# Fitting a nanobody to PqqD

The site on the target, the pyrroloquinoline quinone biosynthesis peptide chaperone PqqD from unclassified Rhodospirillales, poses a mixed chemical problem. Nonpolar side chains lie among acids and arginines, so a binder must cover greasy surface without burying unpaired charges. All structures and binding effects here are computed by a model, not measured.

Target sequence: MNPALSEDGILVLPPWVRLRFDPVRGRHVLLAPERVLFPCPTAVAILERLGEGRRFGDLVETLAAEFDAPREVIARDVRAMMEDLLAQDFLTLRPSETVDG

Starting nanobody: QVQLQESGGGLVQAGGSLRLSCAASGNLSSSNPRGWYRQAPGKERELVASIALFSFTNYADSVKGRFTISRDNAKNTVYLQMNSLKPEDTAVYYCAAPKGIAFDLSTEDEEDLAYWGQGTQVTVSS

Predicted structure:
């Protein structure tokens, strides 16, 4: 399942996925029931900005203010990473709430 | 299936230059990190240069200022420009990419590297 990721898509770790620090390895791990990923420090920083759910556009803006890299590079790489994690079920996309609500 | 193919190695005199290329085929995102490792006879393989998320680069101290890693997203190809070559740079150079965009190629942990090229020989004569 590969949903299109819009600026308004809300990204969140599903309840069966956890980001944890592994003191034995001295690095963070992204845990799921039958799968483990070893994110790099930049990927950890990105995942930590998700909280209880984060709009893709807001995530990109936050990272662009924090990292010394062009915004278009950040947006492209974050999109590719989020789409990869969505395809592997390490991430969930919720529809955004409309503004006229 | 992902394959990495290095090219551009050869024999060059000290002070000369070479450009290595690493073309990716198969289902590998152009945003996926890439790295160059090298191994001289009788030595352990070492990371030479990497390009990762947000196009951040990392270089071994021994090559800083002489080597430049870059990528061409349209060709899904990464380059290593090697200038001011020294005999100590003689090695087989390997291209590597992790199985996932989130992984880091700046570590010594080979378990994080999933795809490897076959290597290209660089020989620098004095």
């Amino acid at each position: 399942m590969n949903p299109a990721l819009s600026e308004d898509g809300i990204l969140v770790l599903p309840p069966w996925v956890r980001l944890r620090f592994d003191p034995v390895r001295g690095r963070h791990v992204l845990l799921a029931p039958e799968r483990v990923l070893f994110p790099c420090p930049t990927a950890v920083a990105i995942l930590e900005r998700l909280g209880e759910g984060r709009r893709f556009g807001d995530l990109v803006e936050t990272l662009a203010a924090e990292f010394d890299a062009p915004r278009e590079v950040i947006a492209r790489d974050v999109r590719a990473m989020m789409e990869d994690l969505l395809a592997q079920d390490f991430l969930t996309l919720r529809p955004s709430e409309t503004v006229d609500g | 299936q992902v394959q990495l193919q290095e090219s551009g190695g050869g024999l060059v005199q000290a002070g000369g230059s070479l450009r290595l290329s690493c073309a990716a085929s198969g289902n590998l995102s152009s945003s996926n990190p890439r790295g160059w490792y090298r191994q001289a006879p009788g030595k352990e393989r070492e990371l030479v240069a990497s390009i990762a998320l947000f196009s951040f680069t990392n270089y071994a101290d021994s090559v800083k200022g002489r080597f430049t890693i870059s990528r061409d997203n349209a060709k899904n190809t990464v380059y290593l420009q090697m200038n001011s070559l020294k005999p100590e740079d003689t090695a087989v150079y390997y291209c590597a990419a992790p199985k996932g965009i989130a992984f880091d190629l700046s570590t010594e942990d080979e378990e994080d590297l999933a795809y490897w090229g076959q290597g290209t020989q660089v020989t620098v004569s004095s």

Numbering is sequential along each chain, with no antibody scheme. Target residues are marked as such, and all others are the binder's. Each candidate is compared with the working design, the best so far.

The starting binder puts CDR2 residues L53 and F54 against the target's helices, while CDR3 reaches along target L37, F38 and C40. Target D77 pairs with S31 in CDR1 and R71 in the framework.

## Candidate 1

What follows from S55→G + F56→I in CDR2 + D112→E in CDR3?

Prediction: Computed affinity is about the same, so the starting design stays. Isoleucine keeps the contact with target F67 and adds target T42, suggesting that an aromatic ring is optional at 56. Position 55 only grazes the target, and 112 makes no lasting contact.

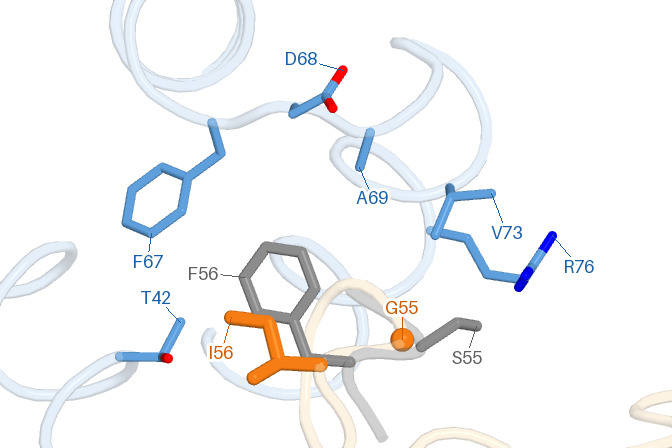
F56→I and S55→G near target T42, F67 and V73, with old side chains gray, new ones orange and target residues blue. Dashes in these pictures mark polar contacts in a single prediction; the text follows the consensus of the predictions, so the two can differ.

## Candidate 2

How does F54→Y + I101→V fare?

Prediction: The pair is expected to hurt badly, and the model cannot place the binder reliably. F54 had nestled among target T42, I46, F67, I74, D77 and V78, a largely nonpolar pocket that may not accept a hydroxyl. Shortening I101, which lay on target A80 and M81, could also contribute.

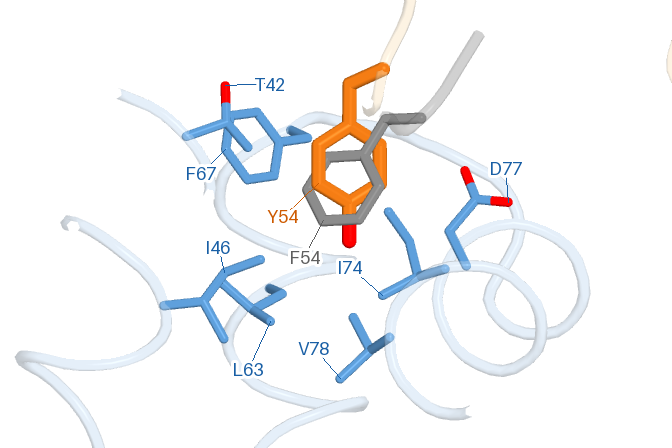
F54→Y among target T42, I46, F67, I74 and V78.

## Candidate 3

What happens with S31→K + A102→M?

Prediction: Predicted affinity is far lower, with no dependable binding geometry. S31 had hydrogen-bonded to target D77, while A102 touched target M81 and bonded backbone to backbone with target C40. Both close approaches may leave little room for long side chains.

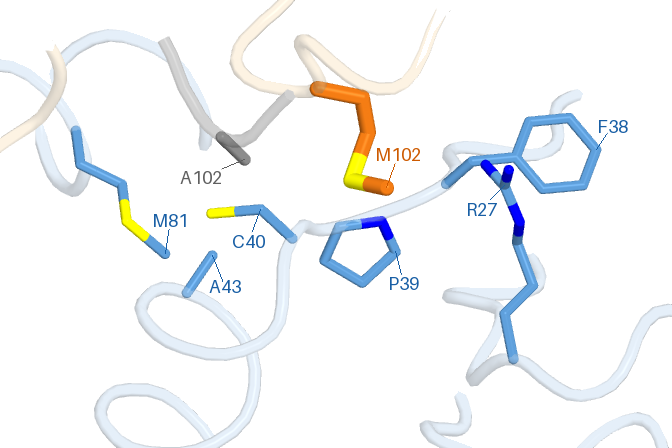
A102→M laid onto the earlier pose, near target F38, C40 and M81.

## Candidate 4

Does S31→N + G100→N + D109→E change the picture?

Prediction: The set is computed to be unfavorable. N31 gives up target D77 for a hydrogen bond to target R76 and contact with target A80. N100 bonds to target Q88, while E109 loses the salt bridge to target R27. The new bonds apparently do not repay what is disturbed.

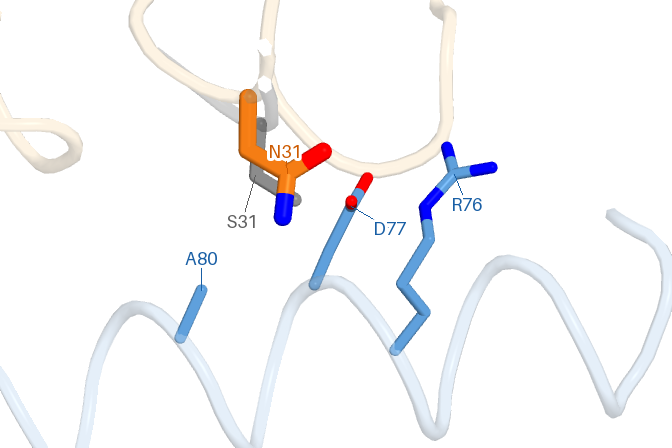
S31→N beside target R76, D77 and A80.

## Candidate 5

What do the CDR3 swaps T107→E + D109→S do?

Prediction: They are neutral by the score, and the working design stands. Neither new residue holds on to the target. D109's salt bridge to target R27 thus seems dispensable, perhaps because water competes well for exposed charges.

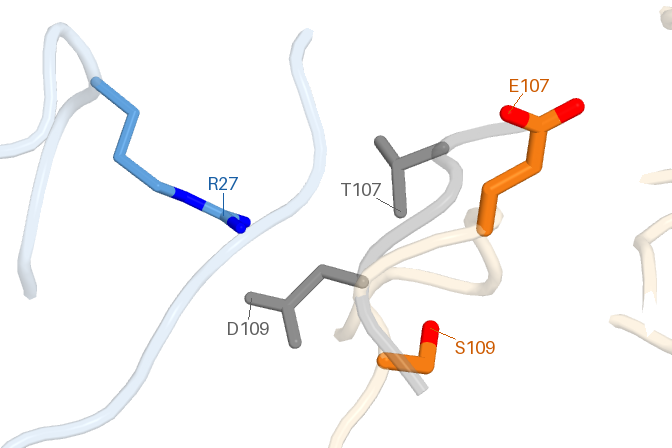
D109→S and T107→E near target R27.

## Candidate 6

How does the complex respond to L53→R + F103→M?

Prediction: These swaps are predicted to destabilize it severely, leaving its arrangement uncertain. L53 had covered target T42, A43 and D77, and F103 target L37 and F38. Despite the nearby acid, arginine may be too long and polar for leucine's place, though its effect is not isolated.

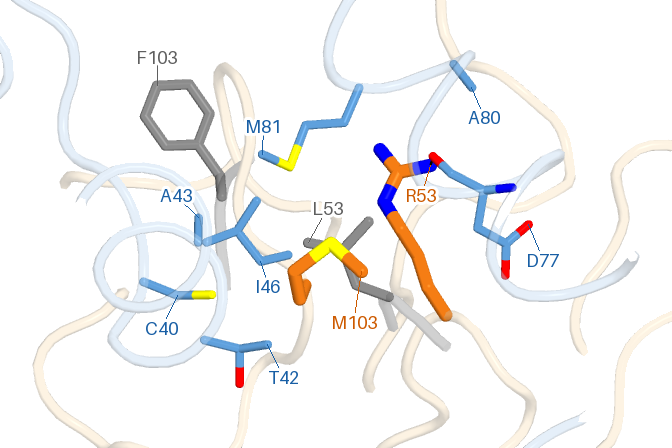
L53→R and F103→M, with target C40, T42, A43, D77 and M81.

## Candidate 7

Where does I101→P + L113→Y in CDR3 lead?

Prediction: Predicted affinity is higher, and this becomes the working design. Proline keeps isoleucine's contacts with target A80 and M81 and adds target D84. Its ring may also steady the loop. Y113 makes no persistent contact here, but its share cannot be separated.

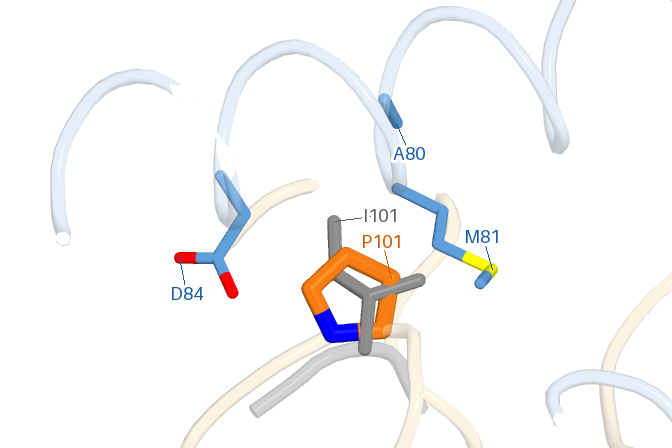
I101→P against target A80, M81 and D84.

## Candidate 8

What is the effect of A52→G + F103→V?

Prediction: The pair is computed to be favorable and is carried forward. F103 had spread over target L37, F38 and P39, whereas valine touches only target L37. However, D104 gains a backbone hydrogen bond with target F38, and G52 now brushes target D77. Smaller residues may let the backbones settle closer.

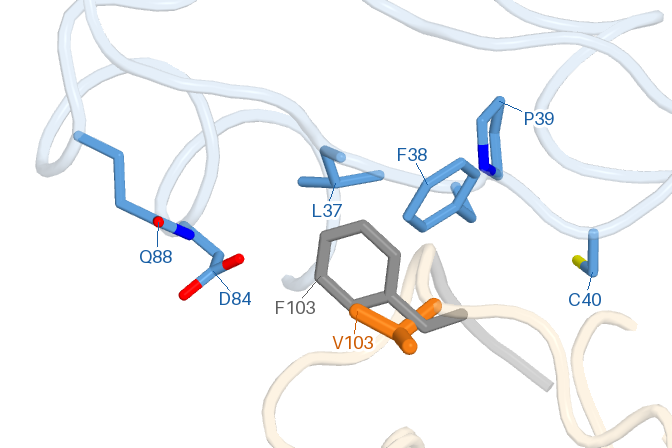
F103→V near target L37, F38 and P39.

## Candidate 9

What comes of G52→A + S55→R + G100→E?

Prediction: This candidate is far inferior by the score, and no trustworthy pose emerges. Earlier designs accommodated A52, so the other swaps are likelier causes. Glutamate at 100 could repel target D84, which glycine just skimmed, and arginine adds bulk near target V73.

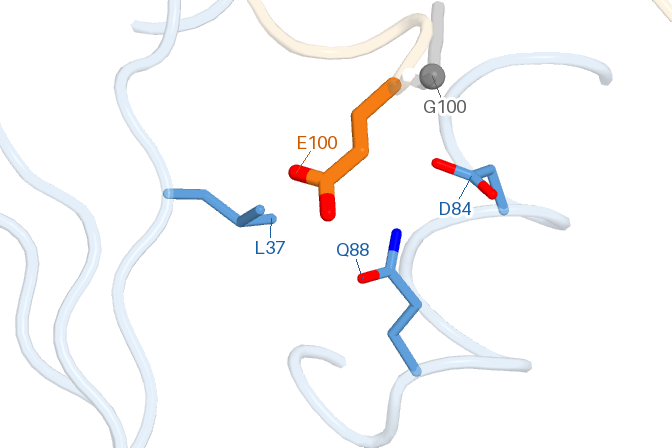
G100→E near target L37, D84 and Q88.

## Candidate 10

How does L53→Y + D104→Y compare?

Prediction: The two tyrosines are expected to hurt greatly. Y53 reaches target M81 but loses target A43. Y104 forfeits the salt bridge that D104 now makes with target R27, and bonds to the backbone of target C40 while A102 loses that bond. The rings seem to disrupt the loop's fit.

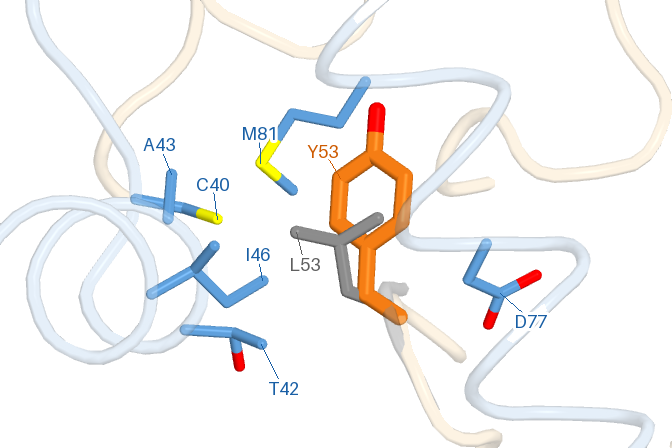
L53→Y among target C40, T42, A43, D77 and M81.

## Candidate 11

What results from S55→H + D104→I?

Prediction: Predicted affinity is lower. H55 rests on target V73. I104 leaves target R27 for target L37, P39, A43 and M81, and the binder shifts. P101 comes off target A80 and M81, and the backbone bond to target C40 passes from A102 to I104. Isoleucine may pull the loop out of register by seeking nonpolar surface.

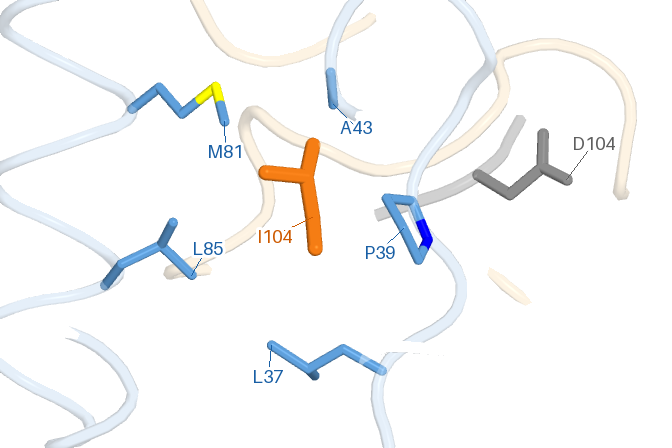
D104→I near target L37, P39, A43 and M81, with the old binder laid onto the new pose.

## Candidate 12

What does A102→P + V103→A do to the complex?

Prediction: It is predicted to destabilize it strongly. The backbone bond at 102 moves from target C40 to target V36, A103 loses target L37, and P101 leaves target A80 and M81. Proline has no backbone NH and restricts the chain, which could explain the slippage, as could the missing valine.

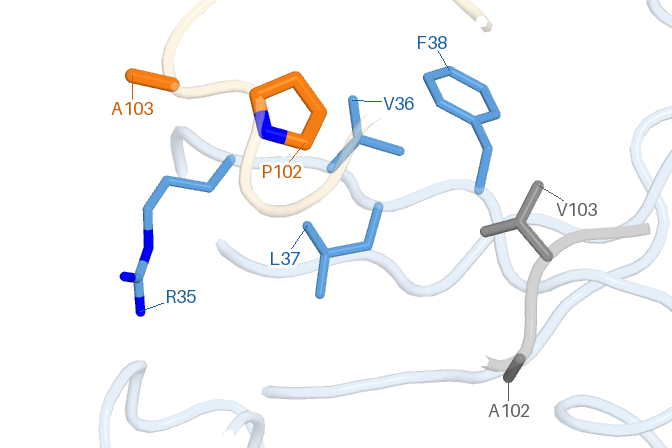
A102→P and V103→A along target R35 to F38, with the old binder laid onto the new pose.

## Candidate 13

How does S31→R + G100→K + D104→F turn out?

Prediction: The trio is computed to be highly unfavorable, and the binder's placement is unresolved. Positive charges near target D77 and D84 might look complementary, but they replace very small residues, while phenylalanine cannot keep D104's salt bridge. Crowding is plausible at any of the three.

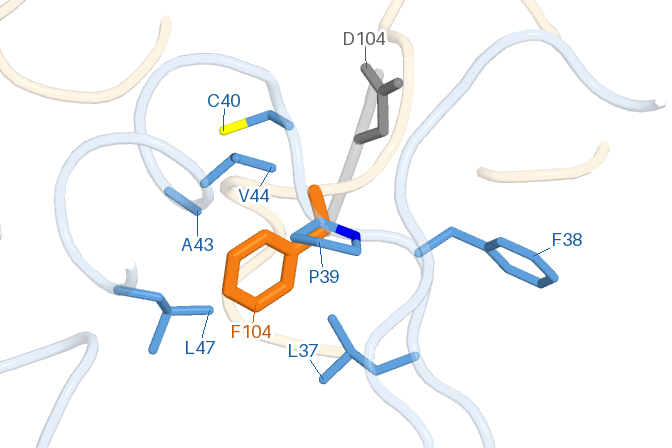
D104→F laid onto the earlier pose, near target L37, P39, C40 and A43.

## Candidate 14

What is the outcome of S55→H + P101→G?

Prediction: Computed affinity is much lower. H55 merely grazes target D77. Glycine abandons target A80 and M81, V103 loses target L37, and D104 loses its backbone bond with target F38. This pattern suggests that a nonpolar side chain at 101 supports the neighboring loop.

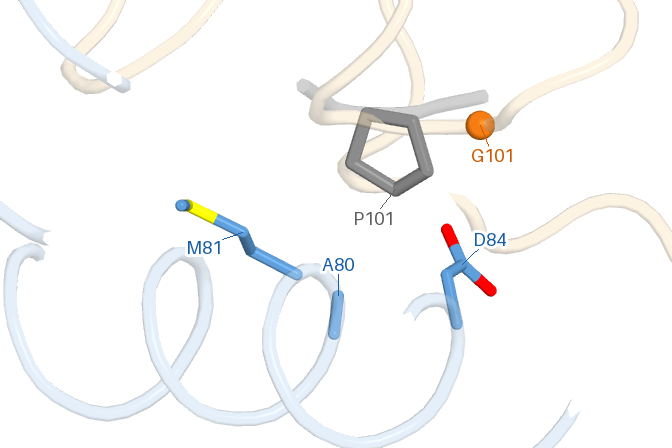
P101→G opposite target A80, M81 and D84.

## Candidate 15

What about S29→N + S55→L + D104→N?

Prediction: The set is expected to make little difference and is not kept. N29 still only skims target A80. L55 adds contact with target V73, F54 with target L63, and F56 with target T42. N104 loses the salt bridge but retains target F38 and C40, so aspartate's shape may matter more than its charge.

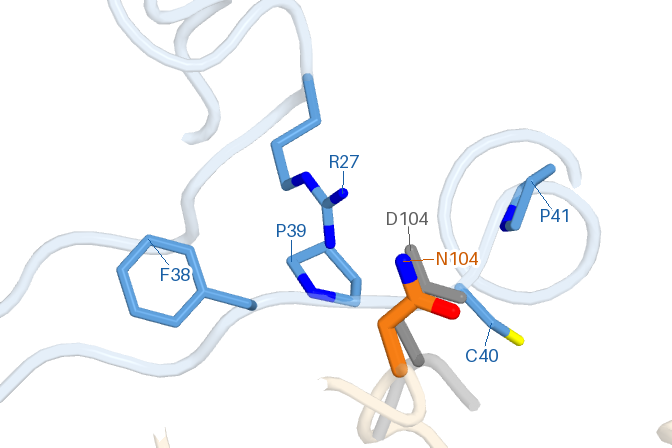
D104→N near target R27, F38 and C40.

## Candidate 16

How does G100→D + S106→G in CDR3 perform?

Prediction: It is markedly inferior by the score. D100 bonds to target Q88 but sits close to the like charge of target D84, and G106 drops serine's hydrogen bond to target R27. The binder shifts, costing L53 its contact with target A43 and F54 its backbone bond to target D77. Repulsion may drive the move.

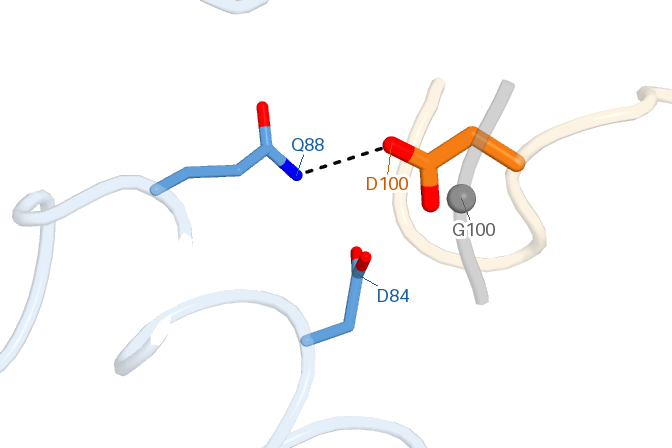
G100→D beside target D84 and Q88.

## Candidate 17

What follows from F56→I + S106→V + E110→D?

Prediction: The combination is predicted to stabilize the complex and becomes the working design. I56 still lies on target F67, V106 gives up the hydrogen bond to target R27, and position 110 stays clear of the target. The contacts do not explain the gain.

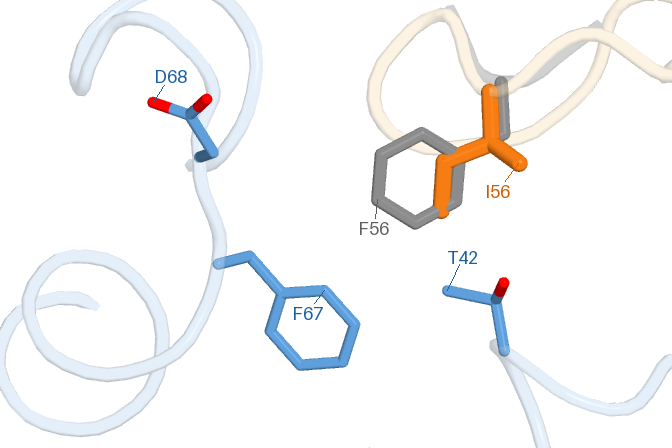
F56→I near target T42, F67 and D68.

## Candidate 18

How does G100→D + V106→S affect binding?

Prediction: It is expected to hurt. S106 restores the bond to target R27, but D100 presses on target D84 while bonding to target Q88, and L53 loses target C40. Every candidate replacing G100 ranks lower, whatever the charge, so space or backbone freedom may matter there, though the position never changes alone.

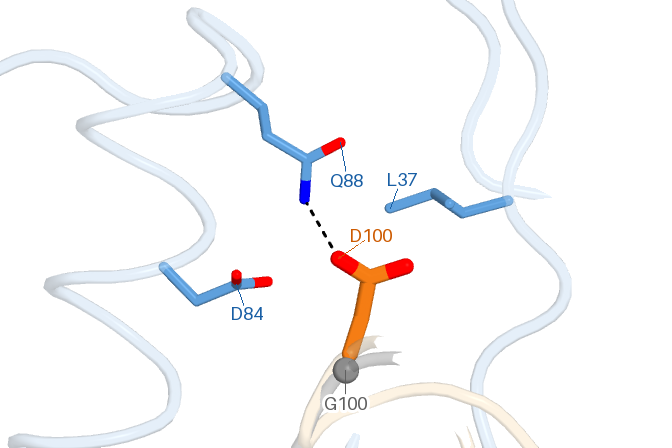
G100→D near target L37, D84 and Q88.

## The best design overall

Candidate 17 has far higher predicted affinity than the start and a confidently modelled interface. It carries A52→G + F56→I + I101→P + F103→V + S106→V + E110→D + L113→Y. In this complex, Y113 also rests on target F38.

Final nanobody: QVQLQESGGGLVQAGGSLRLSCAASGNLSSSNPRGWYRQAPGKERELVASIGLFSITNYADSVKGRFTISRDNAKNTVYLQMNSLKPEDTAVYYCAAPKGPAVDLVTEDDEDYAYWGQGTQVTVSS

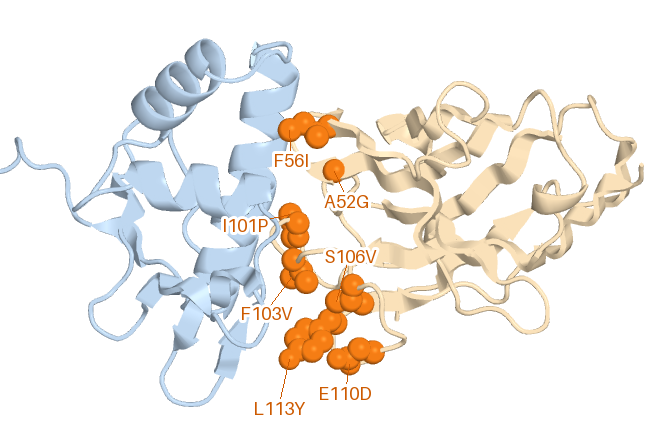
The final complex, with the target pale blue, the binder pale orange and side chains that differ from the start as orange spheres.

## What this target wants

Because swaps came in groups, preferences at single positions are inferences. The predictions favor a nonpolar CDR2 anchor, with L53 over target T42 and A43, F54 in the pocket around target I46, I74 and V78, and isoleucine or phenylalanine at 56 on target F67. Target D77 is met by S31, R71 and the backbone of F54.

In CDR3, they favor compact residues: glycine at 100, proline at 101 on target A80 and M81, alanine at 102, valine at 103 on target L37, and aspartate or asparagine at 104. These accompany backbone bonds to target F38 and C40, which appear more valuable than side-chain bonds to target R27.

They disfavor larger residues at 31, 53, 54 and 102, any side chain at 100, glycine at 101, and bulky nonpolar or aromatic groups at 104.